Designing a minibinder against a bacterial DUF1844 domain-containing protein

The target was a bacterial DUF1844 domain-containing protein.

Target sequence: MAEAPPSTVSFTAFVLSLAQAAAVHFGDRPDSSTGQKTTDLDAARQMIDTLAMIDEKIRGNLIIQERQLIEQLLYELRMKYVEMTQR

Starting binder sequence: SERRLYNGLLALGQVAIYAYRRGDERRFREYLRRFAEAAREYIRLRGEDSLRELERILELAAEAYGMDPREFRRFRERPEVRRVLEELRREAR

A model of the two together, with the target as the first chain:
């Protein structure tokens, strides 16, 4: 018997992974390949836009908890983006 | 850069609208003020055609949160929002 499962499809885990990628690009976490913290606001914006596109394409297909999660993440990431670009 | 300023305006609008929807009055006013400041710079850079773009940016920001037209009208009827839009119209002339 295969032990394996495929991971359950986890919208939450996928969305959180994109938020973590944005944190790397904001310089809040080290890049796993270089071990260094760098800031790349264009890349951070690209991660935010990816989340926003996913939210738009699946609007109406999320349970309330999933919708609340992605909206809260977008809000927090956009606030961070604005603060970082106004410097 | 015009593109950087546009992207900032969109993000500021999105944050202000989300704060408004959540009832976070302090952040709504703060980010609306920052939106207005960035919008004045955008008008100086783009000139006469910029006002329609600024209004469209707010519409796009509302659509990002699934705000229906009645909710968006209520947002626009807030005195703070009306004041900002009127000031921007004067500056775009």
């Amino acid at each position: 018997m295969a032990e394996a499962p495929p991971s359950t499809v986890s919208f939450t885990a996928f969305v959180l992974s994109l938020a973590q990628a944005a944190a790397v690009h904001f310089g809040d976490r080290p890049d796993s390949s270089t071990g260094q913290k760098t800031t790349d606001l264009d890349a951070a914006r690209q991660m935010i836009d990816t989340l926003a596109m996913i939210d738009e394409k699946i609007r109406g297909n999320l349970i309330i908890q999933e919708r609340q999660l992605i909206e809260q993440l977008l809000y927090e990431l956009r606030m961070k983006y604005v603060e970082m670009t106004q410097r | 850069s015009e593109r950087r300023l546009y992207n900032g305006l969109l993000a500021l609008g999105q944050v202000a609208i989300y704060a408004y929807r959540r009832g976070d009055e302090r952040r709504f006013r703060e980010y609306l003020r920052r939106f207005a400041e960035a919008a004045r710079e955008y008008i100086r850079l783009r000139g006469e055609d910029s006002l329609r773009e600024l209004e469209r940016i707010l519409e796009l920001a509302a659509e990002a949160y699934g705000m229906d037209p009645r909710e968006f009208r209520r947002f626009r009827e807030r005195p703070e929002v009306r004041r900002v839009l009127e000031e921007l119209r004067r500056e775009a002339r």

Nothing was measured in a lab: every structure and outcome here came from computer prediction.

The first variant changed binder leucine 12 to isoleucine, in helix 1, and predicted binding was stronger. The starting binder could not be placed reliably on the target, whereas Ile12 rested against target Val82. Isoleucine branches nearer the backbone than leucine, which may have suited this small hydrophobic contact. This variant became the current lead.

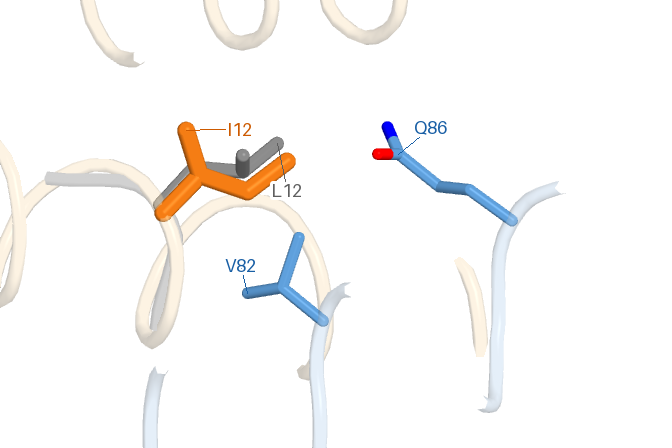
Leucine 12 to isoleucine is shown near target Val82 and Gln86, with the old side chain gray, the new one orange and target residues blue. Here and below, any dashes link polar atoms that lie close in one sampled model; the text goes by what most predictions agree on, which may be fewer bonds.

Arginine 4 to tryptophan and glutamine 14 to tyrosine in helix 1, with arginine 34 to glutamate in helix 2, lowered predicted affinity. In the current lead, Arg4 grazed target Leu41, Asp42 and Thr85, Gln14 hydrogen-bonded to target Arg78, and Arg34 formed a salt bridge with target Glu83. The variant had no dependable placement and was dropped. Setting two glutamates face to face may have contributed.

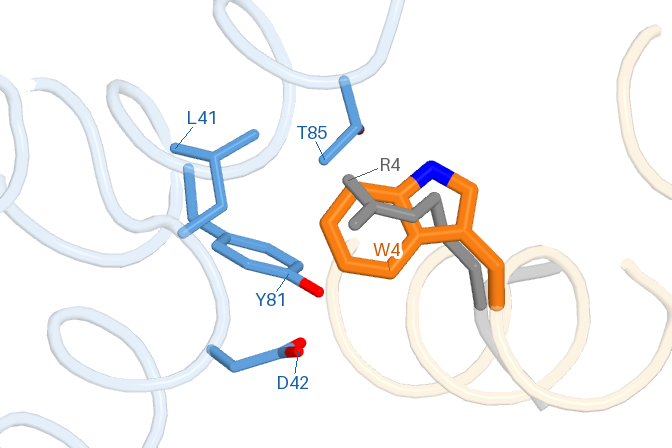
Arginine 4 to tryptophan is overlaid on the earlier pose beside target Leu41, Asp42, Tyr81 and Thr85.

Next came leucine 10 to methionine, isoleucine 12 to phenylalanine and tyrosine 31 to asparagine, and computed binding went down sharply. Leu10 had only brushed target Arg45, but Ile12 and helix 2's Tyr31 had both met target Val82, with Tyr31 also covering target Met79. No convincing complex remained, perhaps because one substitution crowded this hydrophobic patch while another uncovered it.

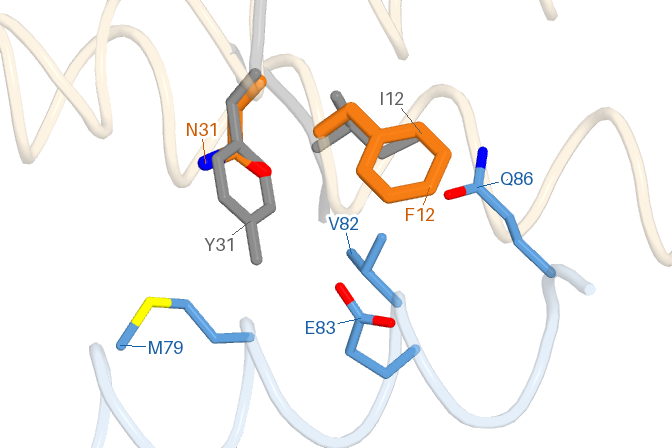
Isoleucine 12 to phenylalanine and tyrosine 31 to asparagine are overlaid on the earlier pose near target Met79, Val82, Glu83 and Gln86.

Combining asparagine 7 to phenylalanine, isoleucine 12 to leucine and glutamate 25 to arginine gave a much poorer predicted binder. Asn7 in helix 1 had touched target Arg45 and shared a backbone hydrogen bond with it, while Glu25 in helix 2 had no lasting target contact. The binder's position became uncertain, as it had been with Leu12 at the start, making that reversal a plausible but unproven cause.

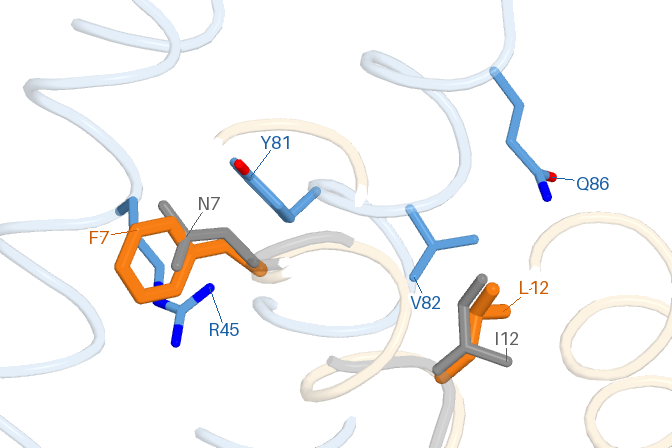
Asparagine 7 to phenylalanine and isoleucine 12 to leucine appear with target Arg45, Tyr81, Val82 and Gln86.

With glycine 8 to threonine and alanine 11 to asparagine in helix 1, plus alanine 64 to serine in helix 3, predicted affinity was higher. Gly8 had scarcely reached target Tyr81, whereas Thr8 hydrogen-bonded to target Thr85. Asn11 kept alanine's contact with target Tyr81 and added target Arg78. Ser64 retained a backbone hydrogen bond to target Arg59, though Asn7 lost its own to target Arg45. The larger polar side chains in helix 1 probably filled unused space, but none was tested alone. All three substitutions entered the current lead.

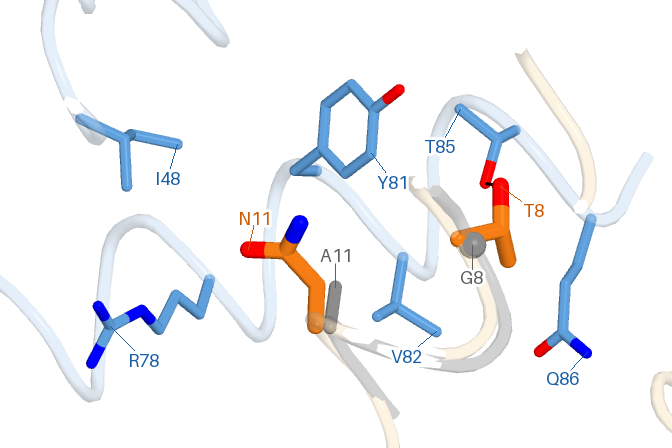
Alanine 11 to asparagine and glycine 8 to threonine are shown among target residues including Arg78, Tyr81, Val82 and Thr85.

Glutamate 63 to histidine, in helix 3, left predicted binding about the same. Either side chain only skimmed target Arg59, suggesting that the negative charge contributed little. The substitution was not kept.

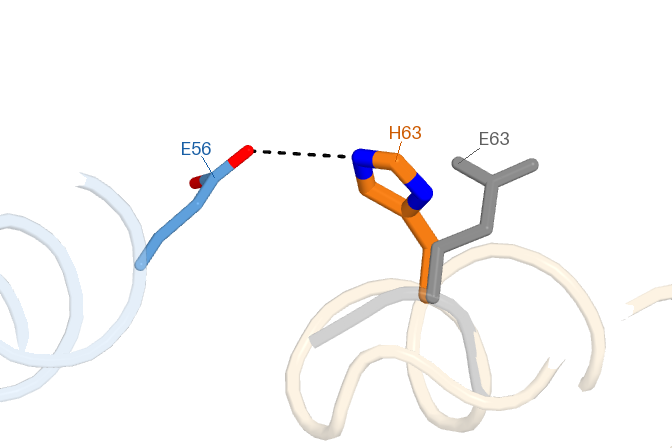
Glutamate 63 to histidine is shown with target Glu56.

Another variant carried asparagine 7 to glutamine, alanine 19 to arginine and arginine 27 to tryptophan, and its predicted binding was far weaker. Asn7 had lain against target Arg45 and Tyr81, Ala19 in helix 1 against target Tyr75, and Arg27 in helix 2 against target Met79. Each replacement was bulkier, so crowding may explain why no reliable arrangement emerged.

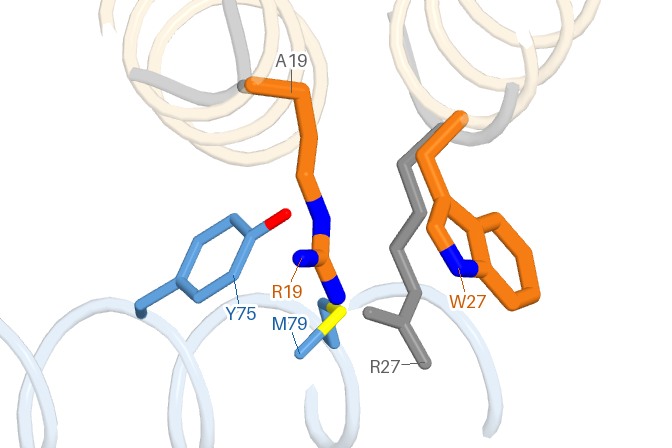
Arginine 27 to tryptophan and alanine 19 to arginine are overlaid on the earlier pose beside target Tyr75 and Met79.

Changing tyrosine 18 to asparagine in helix 1 sent computed binding down. Tyr18 had contacted target Glu71 and Tyr75 and hydrogen-bonded to the glutamate. Asn18 kept only the contact with target Tyr75, apparently being too short to span both.

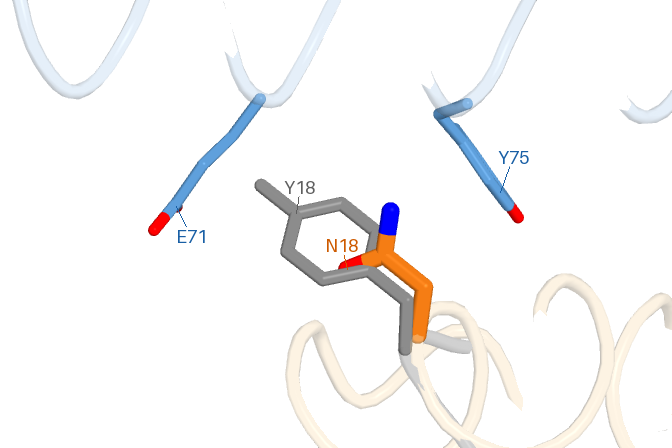
Tyrosine 18 to asparagine appears beside target Glu71 and Tyr75.

Tyrosine 31 to asparagine was then tried alone, and predicted affinity was much lower. The ring had covered target Met79 and Val82, while Asn31 made no consistent contact. Hydrogen bonds also vanished from binder Tyr18, Arg22 and Arg34 to target Glu71, Gln72 and Gln86, respectively. Such widespread losses suggested that Tyr31 helped seat both helices, and it stayed in the current lead.

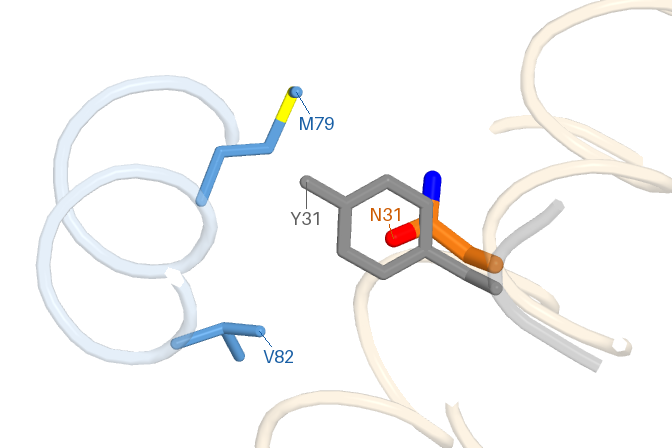
Tyrosine 31 to asparagine appears beside target Met79 and Val82.

Together, arginine 4 to tyrosine, asparagine 7 to aspartate, alanine 19 to valine and alanine 38 to leucine made a better predicted binder. Tyr4 gave up arginine's salt bridge to target Asp42, kept contact with target Thr85 and reached target Leu41. Asp7 preserved asparagine's contacts, and its negative charge added a salt bridge to target Arg45. Like the alanines before them, Val19 leaned on target Tyr75 and Leu38 in helix 2 hardly met target Gln86.

Elsewhere, binder Arg3 paired with target Asp42, Thr8 reached target Val82, and Tyr31 hydrogen-bonded to target Tyr75. Binder Tyr18 and Arg22 lost their hydrogen bonds to the target, and Arg27 left target Met79. The gain could not be assigned to one substitution, and all four were carried forward.

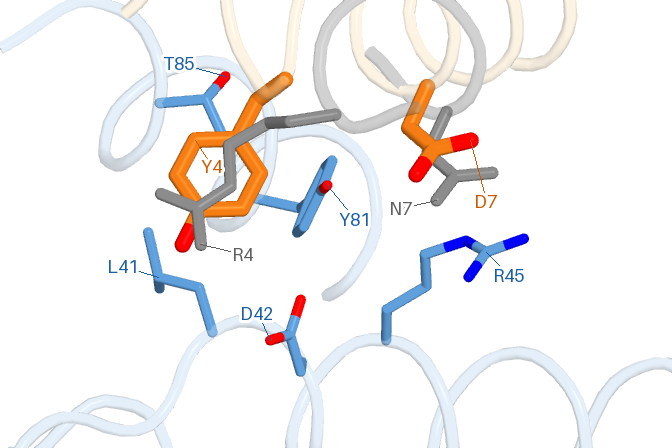
Arginine 4 to tyrosine and asparagine 7 to aspartate are shown with target Leu41, Asp42, Arg45, Tyr81 and Thr85.

After isoleucine 12 to valine, leucine 38 to phenylalanine and tyrosine 65 to lysine, computed binding fell steeply. The complex was no longer well defined. Valine may have covered target Val82 less fully, and phenylalanine added bulk near target Gln86. Tyr65 in helix 3 had hydrogen-bonded to target Arg78, which could repel a lysine.

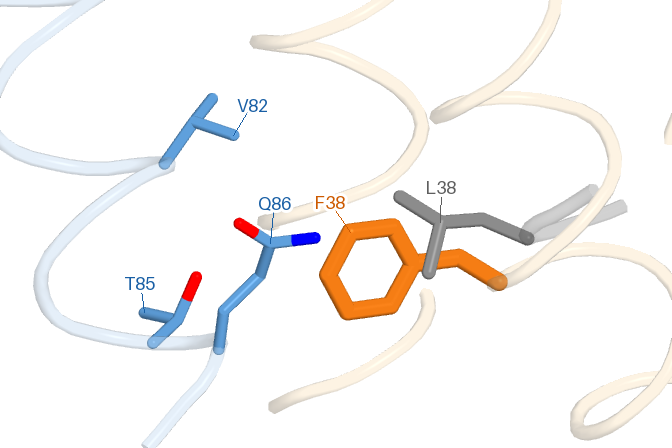
Leucine 38 to phenylalanine is shown near target Val82, Thr85 and Gln86.

On its own, aspartate 7 to tyrosine left predicted affinity essentially unchanged. Tyr7 lost the salt bridge but still lay against target Arg45 and Tyr81, so its broad ring may have compensated for the missing charge. The current lead kept Asp7.

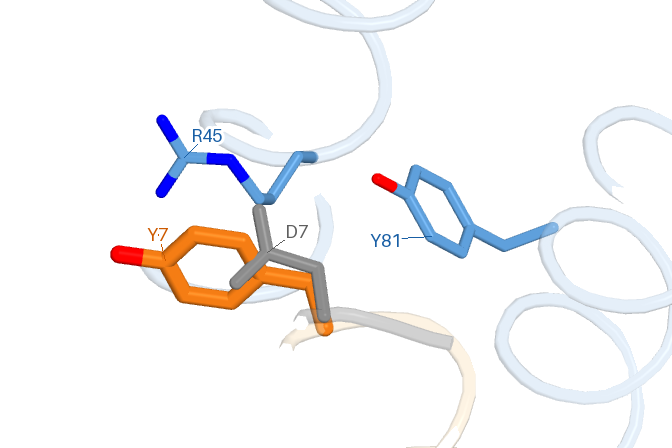
Aspartate 7 to tyrosine appears with target Arg45 and Tyr81.

Serine 64 to alanine, tyrosine 65 to asparagine and glycine 66 to serine, spanning the end of helix 3 and the next loop, weakened predicted binding. Ala64 kept the backbone hydrogen bond to target Arg59, and Ser66 turned a glancing contact with that arginine into a hydrogen bond. Asn65, however, lost tyrosine's bond to target Arg78, which may have outweighed the addition. The variant was set aside.

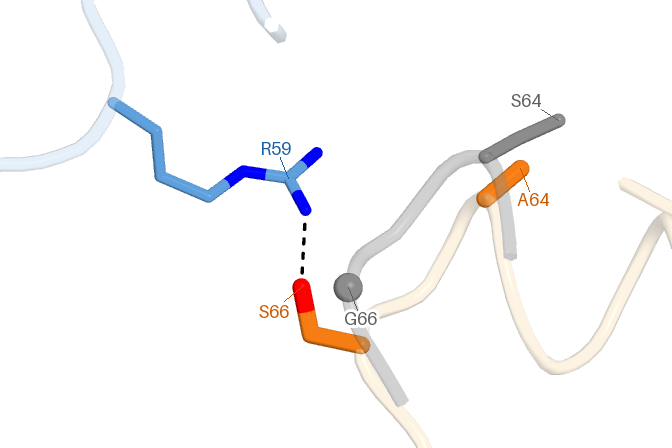
Serine 64 to alanine and glycine 66 to serine are shown beside target Arg59.

With glutamate 91 to alanine, in helix 5, computed binding held about level. Neither residue engaged the target persistently, and the substitution was not retained.

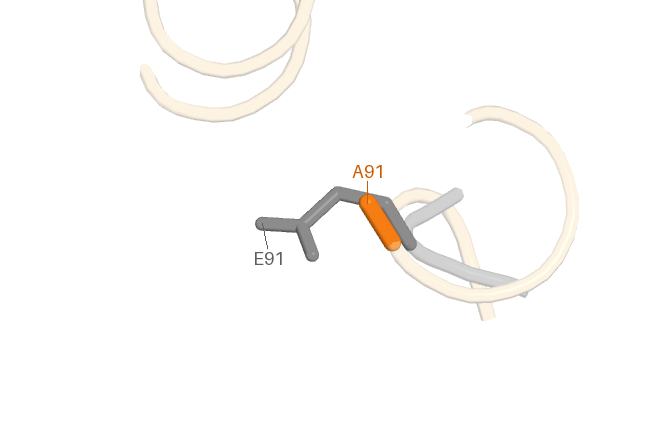
Glutamate 91 to alanine is shown with no target residue close enough to draw.

A variant with aspartate 7 to leucine, tyrosine 31 to proline and arginine 34 to lysine had far lower predicted affinity. Asp7 had paired with target Arg45, Tyr31 had engaged target Tyr75 and Met79, and Arg34 had hydrogen-bonded to target Gln86. The variant lacked a trustworthy binding position. Besides removing the ring, proline may have distorted helix 2, since it cannot donate a backbone hydrogen bond.

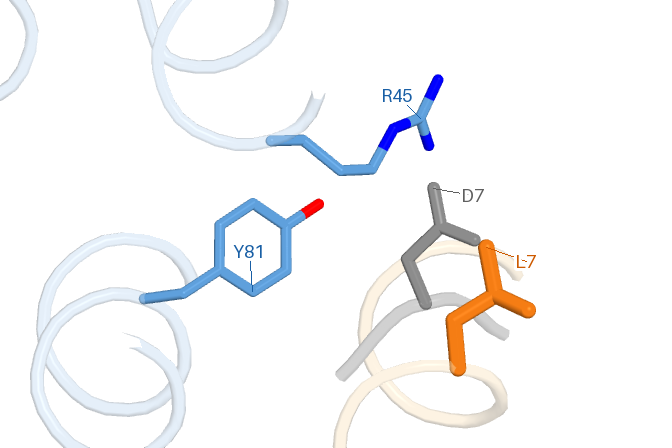
Aspartate 7 to leucine appears with target Arg45 and Tyr81.

Tyrosine 4 to arginine, aspartate 7 to tyrosine and valine 15 to alanine, all in helix 1, strengthened predicted binding. Arg4 kept target Thr85 but lost target Leu41, and Tyr7 met target Arg45 and Tyr81 without a salt bridge. Ala15 retained valine's contacts with target Tyr75 and Met79 but no longer reached target Arg78. These contacts did not explain the gain. All three substitutions were kept.

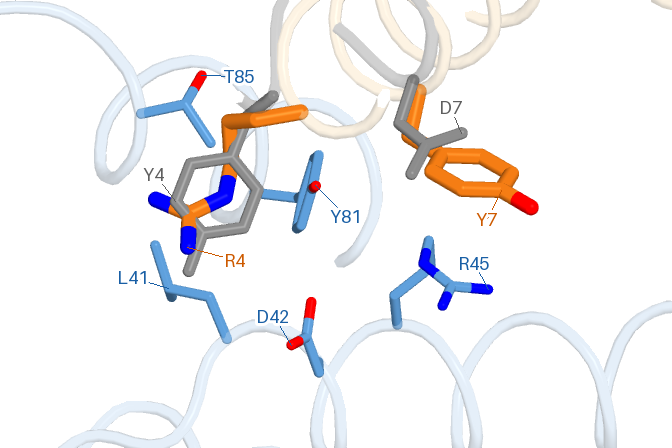
Tyrosine 4 to arginine and aspartate 7 to tyrosine are shown with target Leu41, Asp42, Arg45, Tyr81 and Thr85.

That variant was the best overall, a far better predicted binder than the start, with a confidently modelled interface.

Final binder sequence: SERRLYYTLLNIGQAAIYVYRRGDERRFREYLRRFAELAREYIRLRGEDSLRELERILELAAESYGMDPREFRRFRERPEVRRVLEELRREAR

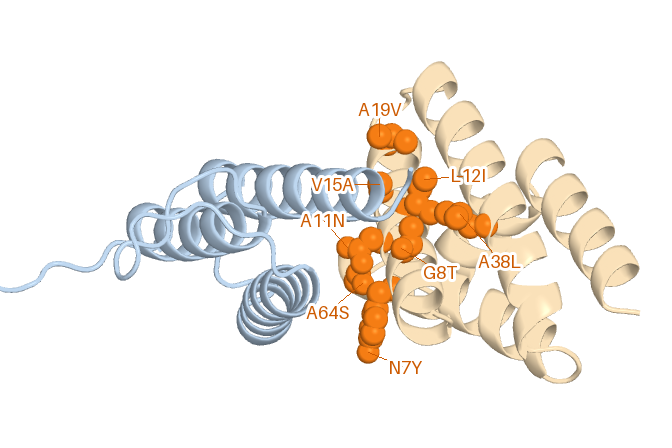
The whole final complex is shown with the target pale blue, the binder pale orange and side chains differing from the start as orange spheres.

The predictions favored a binder whose helix 1 carried most of the interface: Ile12 against target Val82, compact polar Thr8 and Asn11 at target Thr85 and Tyr81, Gln14 bonded to target Arg78, and aromatic Tyr18 spanning target Glu71 and Tyr75. Small hydrophobic residues at binder positions 15 and 19 fitted beside target Tyr75, while position 7 accepted aspartate or tyrosine at target Arg45. From helix 2, Tyr31 over target Tyr75 and Met79 had the clearest support, with Arg34 bonding to target Gln86 nearby. Helix 3 supplied Tyr65 for target Arg78 and a backbone bond from position 64 to target Arg59.

The predictions disfavored shortening binder Tyr18 or Tyr31 to asparagine, and preferred isoleucine to leucine at position 12. Less certainly, because the substitutions came in groups, they argued against phenylalanine or valine at 12, arginine at 19, proline at 31, a negative charge at 34 and replacing Tyr65.